A tyrosine at the end of a helix, with a glutamate close by on either side, is the landmark of this binding site. It belongs to a predicted nuclease of the RNase H fold, HicB family, from Gammaproteobacteria.

Target sequence: MKYPVMIKTVSDGYECSAPDIVGCMVLASGIESGLDKLEIAVEEHLQILAEYGESIPRASNIDTQRVNHPSPAIVWAVIDIDITPFLGKSHKINVTLPELLIKKIDDCVSRNSNYTTRSGFIAQACINELTKKTYD

Starting minibinder, 69 residues long: NDLRESARRAYRNSLRHARIALEESGDIEEAQRILAQVLRLLGKREPAFRDIPPDSPAALDRAEAYVNQ

In silico complex, binder last:
């Protein structure tokens, strides 16, 4: 999931924060190290939410965030977080899908190294739908 | 308390952010928003936090003391 990041220049470096994840902020001497630190901080916050059965925060639209935080001093970035570990343990379930859809999934999995299995494709598609940005 | 170390780090991060918002920016609303989430999550396993309002005078200090045990 791609989270917007606010980067503010401060006295001794940079303040990097994820506005969709309450209280998630880091300080760093460089932007790249700040983004690396923020990724870890985001993953730790998401782990708490997952442990308590809380929903993973949806990533907002970065253009909406820029409107809500209009300061020209803010640099905007995006971090890509694999949220799969925070969705809980895998369970086997039985589902019924149309045969042509199953074929299209299997064709996609065989052609694309981003998807390793049918179940992996379905899980990612469900994650994408559940984390779909809402336009305000 | 029985907080896991990774959870303790994440709570400390959030509470530090709330303290900075309150004391450096004067952004009481942001500090209370962060603190409200921390108190809600702590309250899932520690009953003492379930009824603490985020605008309570000692709420931030109390959450910090618990997390730093």
């Amino acid at each position: 999931m791609k989270y917007p990041v606010m980067i503010k220049t401060v006295s001794d470096g940079y303040e990097c924060s994820a506005p969709d994840i309450v209280g998630c902020m880091v300080l760093a001497s460089g932007i790249e190290s700040g983004l690396d630190k923020l990724e870890i901080a985001v993953e730790e916050h998401l782990q708490i939410l997952a442990e308590y059965g809380e929903s993973i925060p949806r990533a907002s639209n970065i253009d909406t965030q820029r409107v809500n935080h209009p300061s020209p001093a803010i640099v905007w970035a995006v971090i890509d977080i694999d949220i799969t570990p925070f969705l809980g343990k895998s369970h086997k379930i039985n589902v019924t899908l149309p045969e042509l859809l199953i074929k299209k999934i299997d064709d996609c999995v065989s052609r694309n190294s981003n998807y390793t299995t049918r179940s992996g494709f379905i899980a990612q598609a469900c994650i994408n739908e559940l984390t779909k940005k809402t336009y305000d | 308390n029985d907080l896991r170390e990774s959870a303790r780090r994440a709570y400390r991060n959030s509470l530090r952010h709330a303290r900075i918002a309150l004391e450096e920016s004067g952004d009481i609303e942001e500090a209370q928003r962060i603190l409200a989430q921390v108190l809600r999550l702590l309250g899932k396993r520690e009953p003492a936090f379930r009824d603490i309002p985020p605008d309570s005078p000692a709420a931030l200090d109390r959450a910090e003391a618990y997390v730093n045990q």

The binder lays two helices on the target. The first covers the target's Glu44 and Ile48 and extends to Gly23 and Met25, while the second runs from Val22 to Glu54 and that tyrosine, Tyr52. All structures and binding effects here are computed and would need experiments to confirm them. Each variant is compared with the reference, the best design so far.

## Positions 4, 13 and 45

What's the verdict on p.Arg4Val/p.Asn13Lys/p.Arg45Asn? Unfavorable: much weaker predicted binding. In the reference, Arg4 forms a salt bridge with target Glu51, Asn13 hydrogen-bonds to the Met25 backbone, and Arg45 rests against Tyr52. The variant cannot be placed reliably on the target, and no single substitution can be blamed.

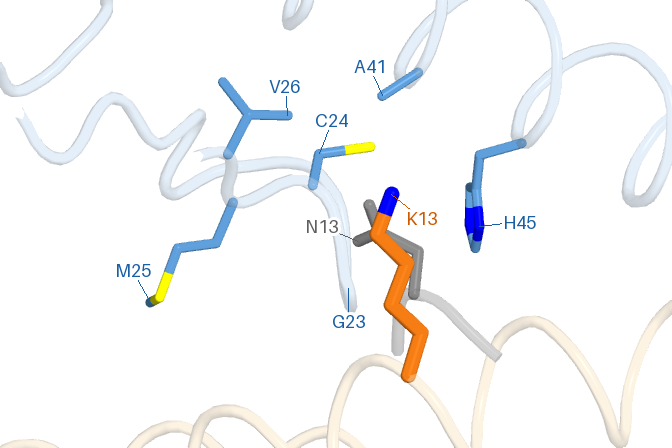
The p.Asn13Lys site, with the old side chain gray, the new one orange, and target residues including Met25, Ala41 and His45 blue. Here and below, any dashes link polar atoms that lie close in one sampled model; the text goes by what most predictions agree on, which may be fewer bonds.

## Position 44

How does p.Lys44Tyr fare? Modelled binding is impaired. The binder's lysine lies against target Tyr52 and pairs with Glu54. Tyrosine lacks the charge for that salt bridge, a plausible cause, although the new complex is too uncertain to inspect.

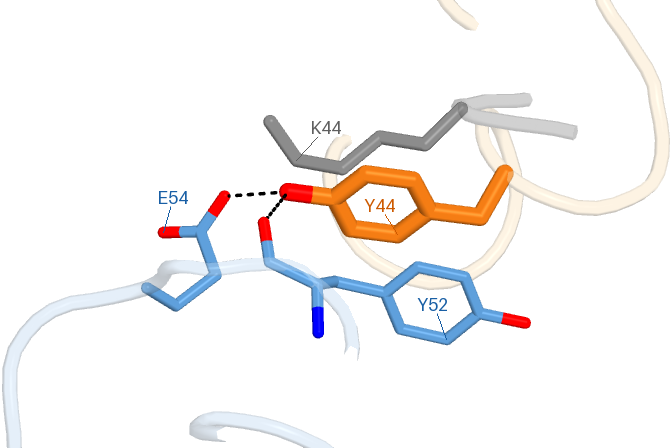
The p.Lys44Tyr substitution beside target Tyr52 and Glu54.

## Positions 13 and 48

Would p.Asn13Arg/p.Ala48Ser be expected to raise or lower binding? Raise it, most likely, and both substitutions enter the reference. Binder position 13 trades its hydrogen bond to the target's Met25 backbone for contact with Ala41 and a salt bridge to Glu44. A long, positive side chain seems to suit this acidic helix. Binder position 48 makes no lasting contact either way, so arginine is the likelier contributor, though it is not tested alone.

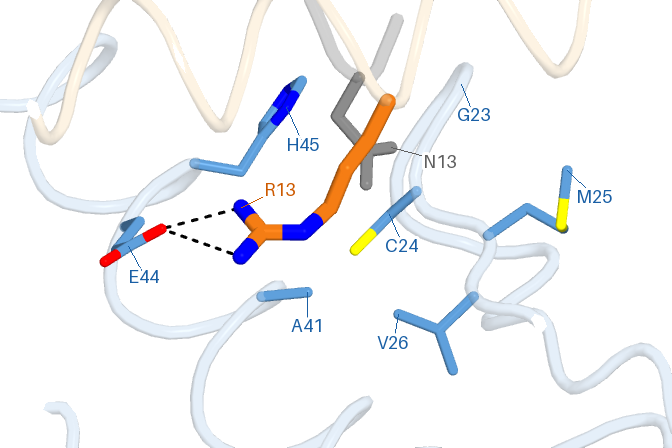
The p.Asn13Arg substitution with target Met25, Ala41 and Glu44.

## Positions 6, 9 and 16

Where does p.Ser6Ala/p.Arg9Lys/p.Arg16Ala leave binding? Far weaker, by prediction. In the reference, Ser6 touches target Glu44, Arg9 forms a salt bridge with it, and Arg16 only grazes Leu27. No dependable arrangement emerges for the variant. Lysine keeps the charge at position 9, so the cause might be its shorter reach, either alanine, or a combination.

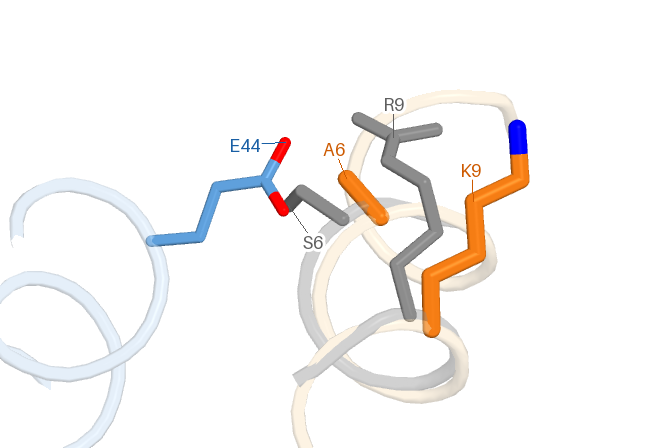
The p.Ser6Ala/p.Arg9Lys substitutions near target Glu44, with the variant laid onto the earlier design's pose.

## Positions 13 and 45

What is the effect of p.Arg13Leu/p.Arg45Ile? Computed binding is severely impaired. The binder's Arg13 pairs with target Glu44, and its Arg45 leans on Tyr52. Shorter hydrocarbon side chains offer neither the same reach nor the charge, which may be why the variant finds no convincing fit.

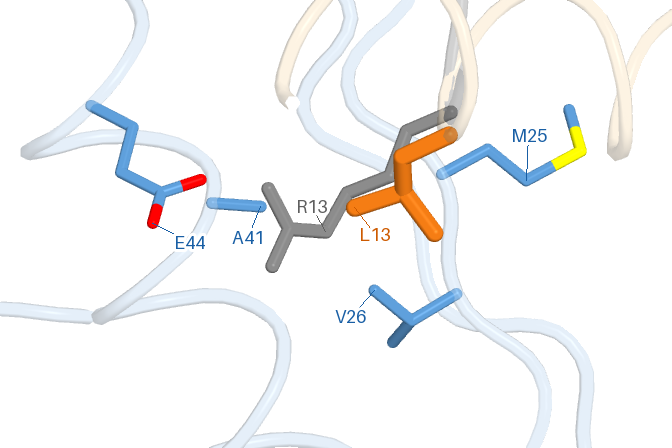
The p.Arg13Leu substitution near target Met25, Ala41 and Glu44.

## Position 17

Should p.His17Tyr push binding up or down? Up, the prediction says, and Tyr17 is carried forward. Histidine sits against target Gly23 and Met25, and tyrosine keeps both contacts while also reaching Ser17. Its larger ring probably covers more of the target's strands.

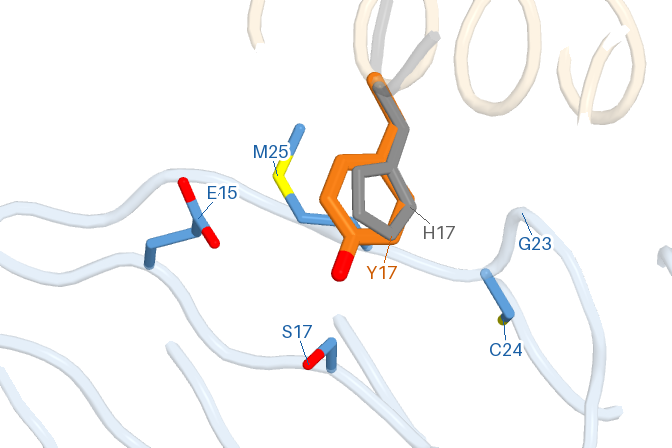
The p.His17Tyr substitution with target Ser17, Gly23 and Met25.

## Position 14

What's the call on p.Ser14Thr? Strongly unfavorable for predicted binding. Both side chains nestle against target Gly23 and hydrogen-bond to its backbone, so the local contacts do not explain the drop. Elsewhere, binder Leu41 gains contact with Glu54, while Ser6 loses Glu44 and Tyr17 loses Ser17. Perhaps the extra methyl group, so near the target backbone, nudges the helix out of place.

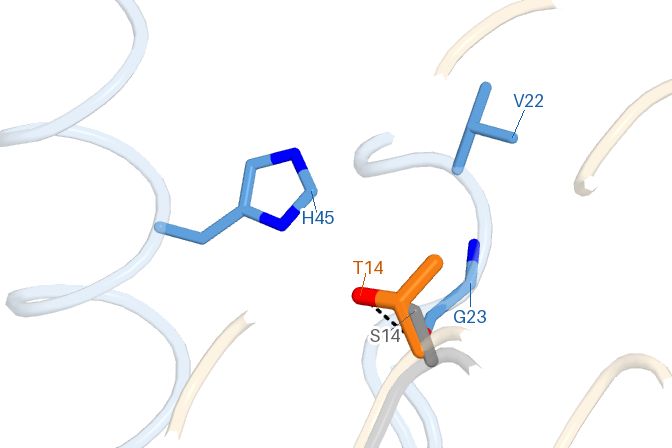
The p.Ser14Thr substitution with target Val22, Gly23 and His45.

## Positions 13 and 37

How does binding respond to p.Arg13Thr/p.Gln37Tyr? It is predicted to suffer. The binder's Tyr37 keeps glutamine's contact with target Val22, adds Leu49 and hydrogen-bonds to His45. But Thr13 merely brushes Met25, giving up Ala41 and the Glu44 salt bridge, while binder Tyr17 and Arg33 lose Ser17 and Val22 respectively. The losses seem to outweigh the gains, leaving the value of Tyr37 alone unknown.

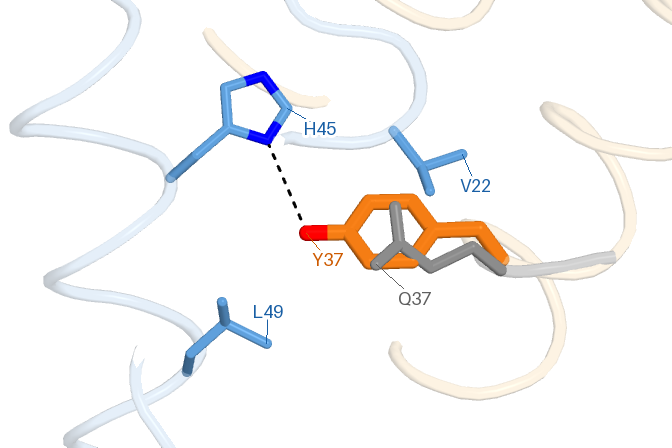
The p.Gln37Tyr substitution among target Val22, His45 and Leu49.

## Position 11

Is p.Tyr11Phe expected to strengthen or weaken binding? Strengthen it, so this becomes the reference. The binder's tyrosine touches target Ile48, whereas phenylalanine also meets Tyr52. Removing the hydroxyl plausibly lets the ring settle into a nonpolar patch. Among other shifts, binder Ala10 picks up Ile48 and Lys44 hydrogen-bonds to the Tyr52 backbone, though Ser6 parts from Glu44.

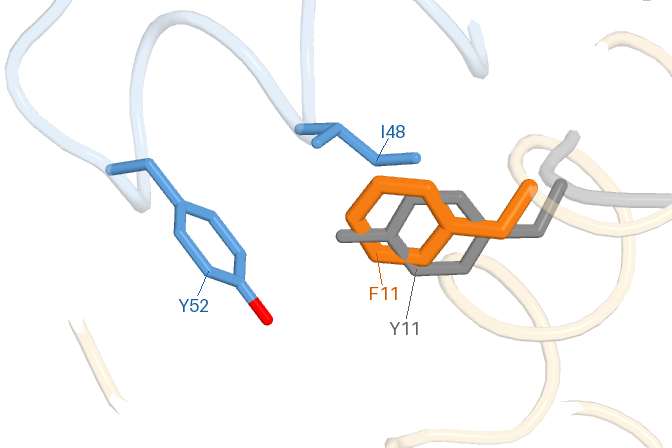
The p.Tyr11Phe substitution beside target Ile48 and Tyr52.

## Position 7

What's the verdict on p.Ala7Arg? Unfavorable: weaker modelled binding. Arginine keeps alanine's contact with target Ile48, reaches Tyr52 and forms a salt bridge with Glu51. Meanwhile, target His45 switches its hydrogen bond from binder Gln37 to Arg13. These contacts do not readily explain the decline, though accommodating a bulky residue here may carry a cost.

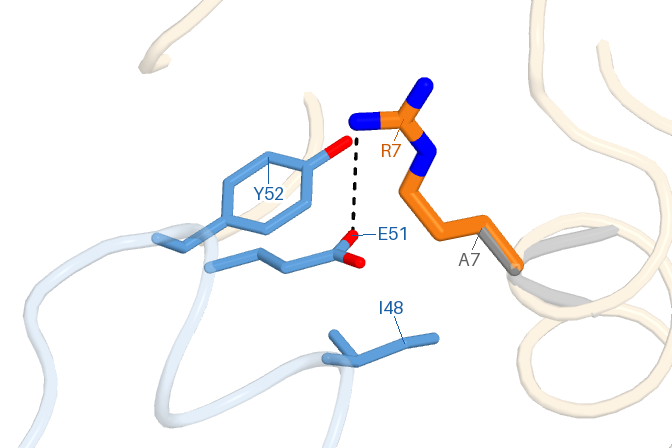
The p.Ala7Arg substitution with target Ile48, Glu51 and Tyr52.

## Positions 12, 33 and 43

How does p.Arg12Gln/p.Arg33Glu/p.Gly43Ala turn out? Predicted binding improves, and all three are kept. Binder positions 12 and 43 have no consistent target contact, and position 33 touches Val22 with either charge. Elsewhere, binder Ser6 regains Glu44 and Tyr17 meets Cys24. Alanine may steady the second helix better than flexible glycine does, but the benefit cannot be assigned to one substitution.

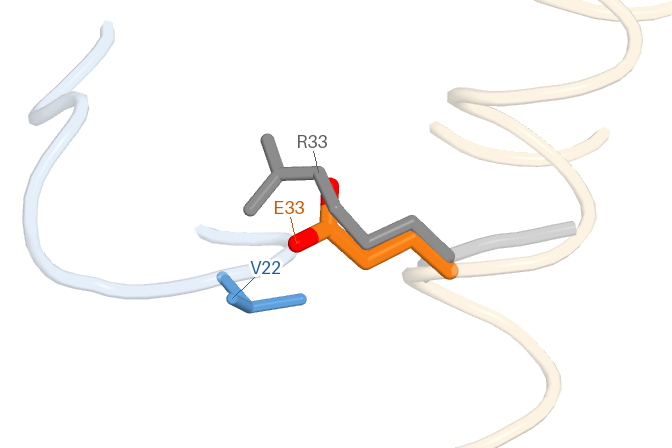
The p.Arg33Glu substitution next to target Val22.

## Position 45

Would p.Arg45Gly raise or lower binding? It is expected to lower it sharply. By now the binder's Arg45 lies against target Tyr52 and holds Glu51 through both a salt bridge and a backbone hydrogen bond. Glycine keeps none of this, and contacts shift along the first helix too, with Phe11 losing target Ile48. Made alone, this substitution suggests that Arg45 is an anchor, although glycine may also loosen the helix.

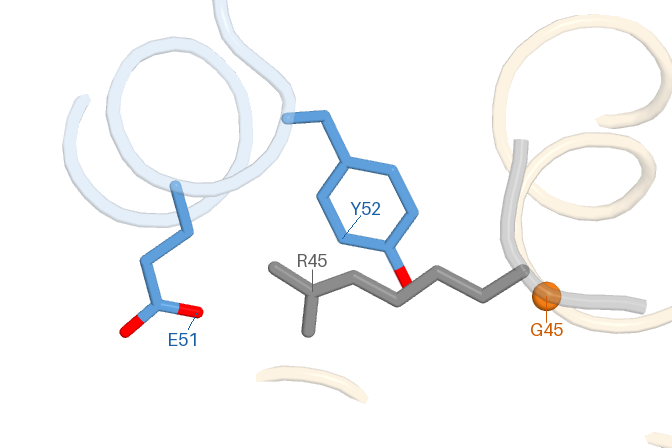
The p.Arg45Gly substitution beside target Glu51 and Tyr52.

## Position 7 again

Where does p.Ala7Leu leave binding? Much weaker, as computed. The reference's alanine only skims target Ile48, while leucine presses against Ile48 and Glu51. Along the same binder helix, however, Ser6, Arg13 and Ser14 lose their packing against Glu44, Met25 and Gly23 respectively. Together with the arginine result, this suggests that bulk at position 7 disturbs how the helix sits.

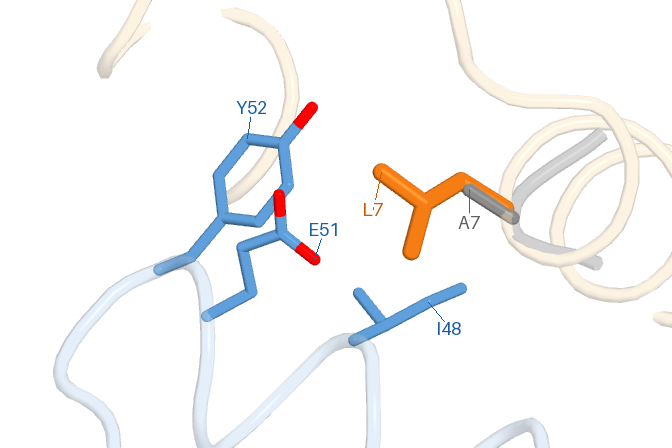
The p.Ala7Leu substitution with target Ile48, Glu51 and Tyr52.

## Position 11 again

What does p.Phe11Tyr do to binding? It impairs it, according to the prediction. With the hydroxyl restored, the ring keeps target Ile48 but loses Tyr52. Binder Ala7 and Leu41 gain contact with Ile48 as Ala10 loses it, and Arg13 and Tyr17 slip off Met25 and Cys24. This reversal supports the earlier preference for phenylalanine.

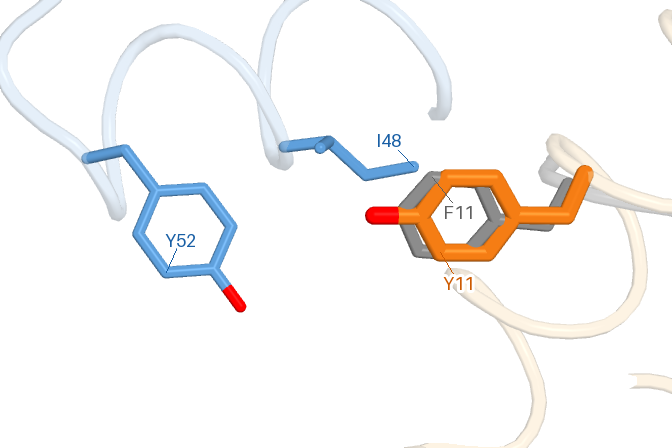
The p.Phe11Tyr substitution beside target Ile48 and Tyr52.

## Positions 13, 33 and 45

Should binding rise or fall with p.Arg13Gln/p.Glu33Asn/p.Arg45Gln? It is predicted to fall steeply. The binder's Gln13 hydrogen-bonds to target His45 and the Met25 backbone, and Gln45 to Tyr52, but the arginines' salt bridges to Glu44 and Glu51 are gone. Binder position 33 also all but leaves Val22. Neutral hydrogen bonds seem a poor exchange for charge pairing here, though the three effects cannot be separated.

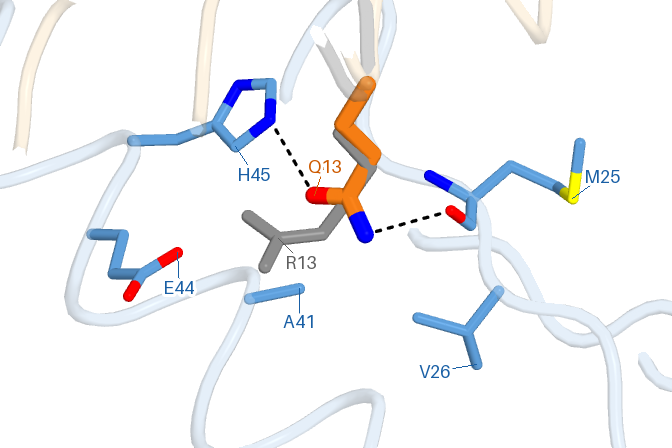
The p.Arg13Gln substitution with target Met25, Glu44 and His45.

## Positions 13, 34 and 45

What's the call on p.Arg13Phe/p.Ile34Met/p.Arg45Leu? Unfavorable: far weaker predicted binding, with no trustworthy structure of the complex. The variant removes the same two arginines and replaces binder Ile34, which fits against target Val22 and Gly23. Hydrophobic residues probably make poor partners for the target's glutamates, and methionine's share in the result is unknown.

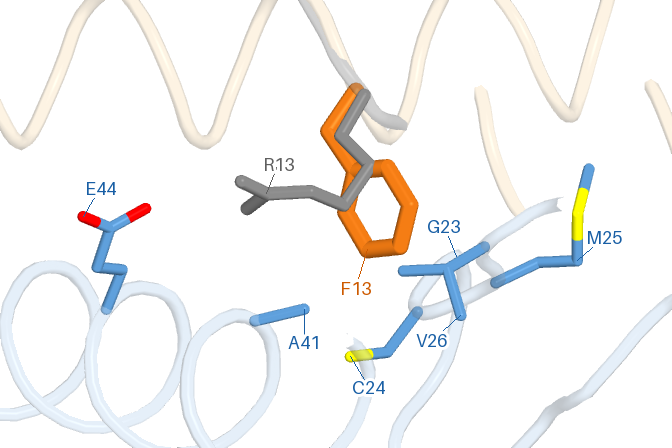
The p.Arg13Phe substitution near target Met25, Ala41 and Glu44, with the variant laid onto the earlier design's pose.

## What this target wants

The best design carries p.Tyr11Phe/p.Arg12Gln/p.Asn13Arg/p.His17Tyr/p.Arg33Glu/p.Gly43Ala/p.Ala48Ser. It is predicted to bind far better than the start, with a confidently modelled interface.

Its sequence: NDLRESARRAFQRSLRYARIALEESGDIEEAQEILAQVLRLLAKREPSFRDIPPDSPAALDRAEAYVNQ

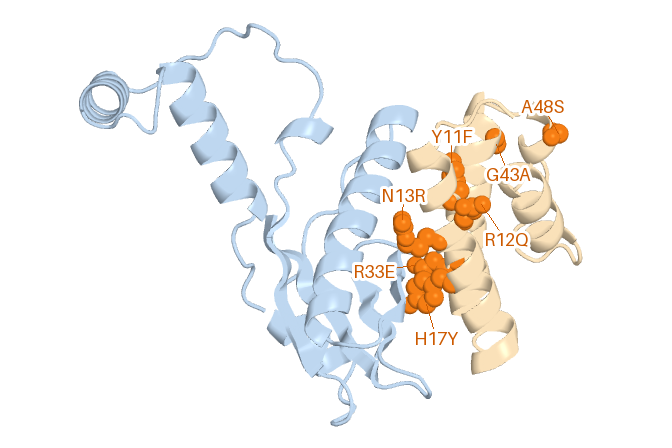
The whole final complex, with the target pale blue, the binder pale orange and side chains that differ from the start as orange spheres.

The predictions favor long, positive side chains facing the target's glutamates: binder Arg9 and Arg13 at Glu44, Arg4 and Arg45 at Glu51, and Arg40 and Lys44 at Glu54. Single substitutions support Lys44 and Arg45, while the case for Arg13 rests on combined changes.

They also favor well-matched rings, with binder Phe11 against target Ile48 and Tyr52, and Tyr17 across Gly23, Cys24 and Met25. The binder's Ile34 and Leu41 add nonpolar packing from the second helix.

Where the first helix runs close to the target, small residues come out ahead: alanine at binder position 7 and serine at 14. The changes to avoid, on these predictions, are enlarging either one, restoring the hydroxyl at position 11, and removing the positive charges at 13, 44 and 45, even when the replacement makes new contacts.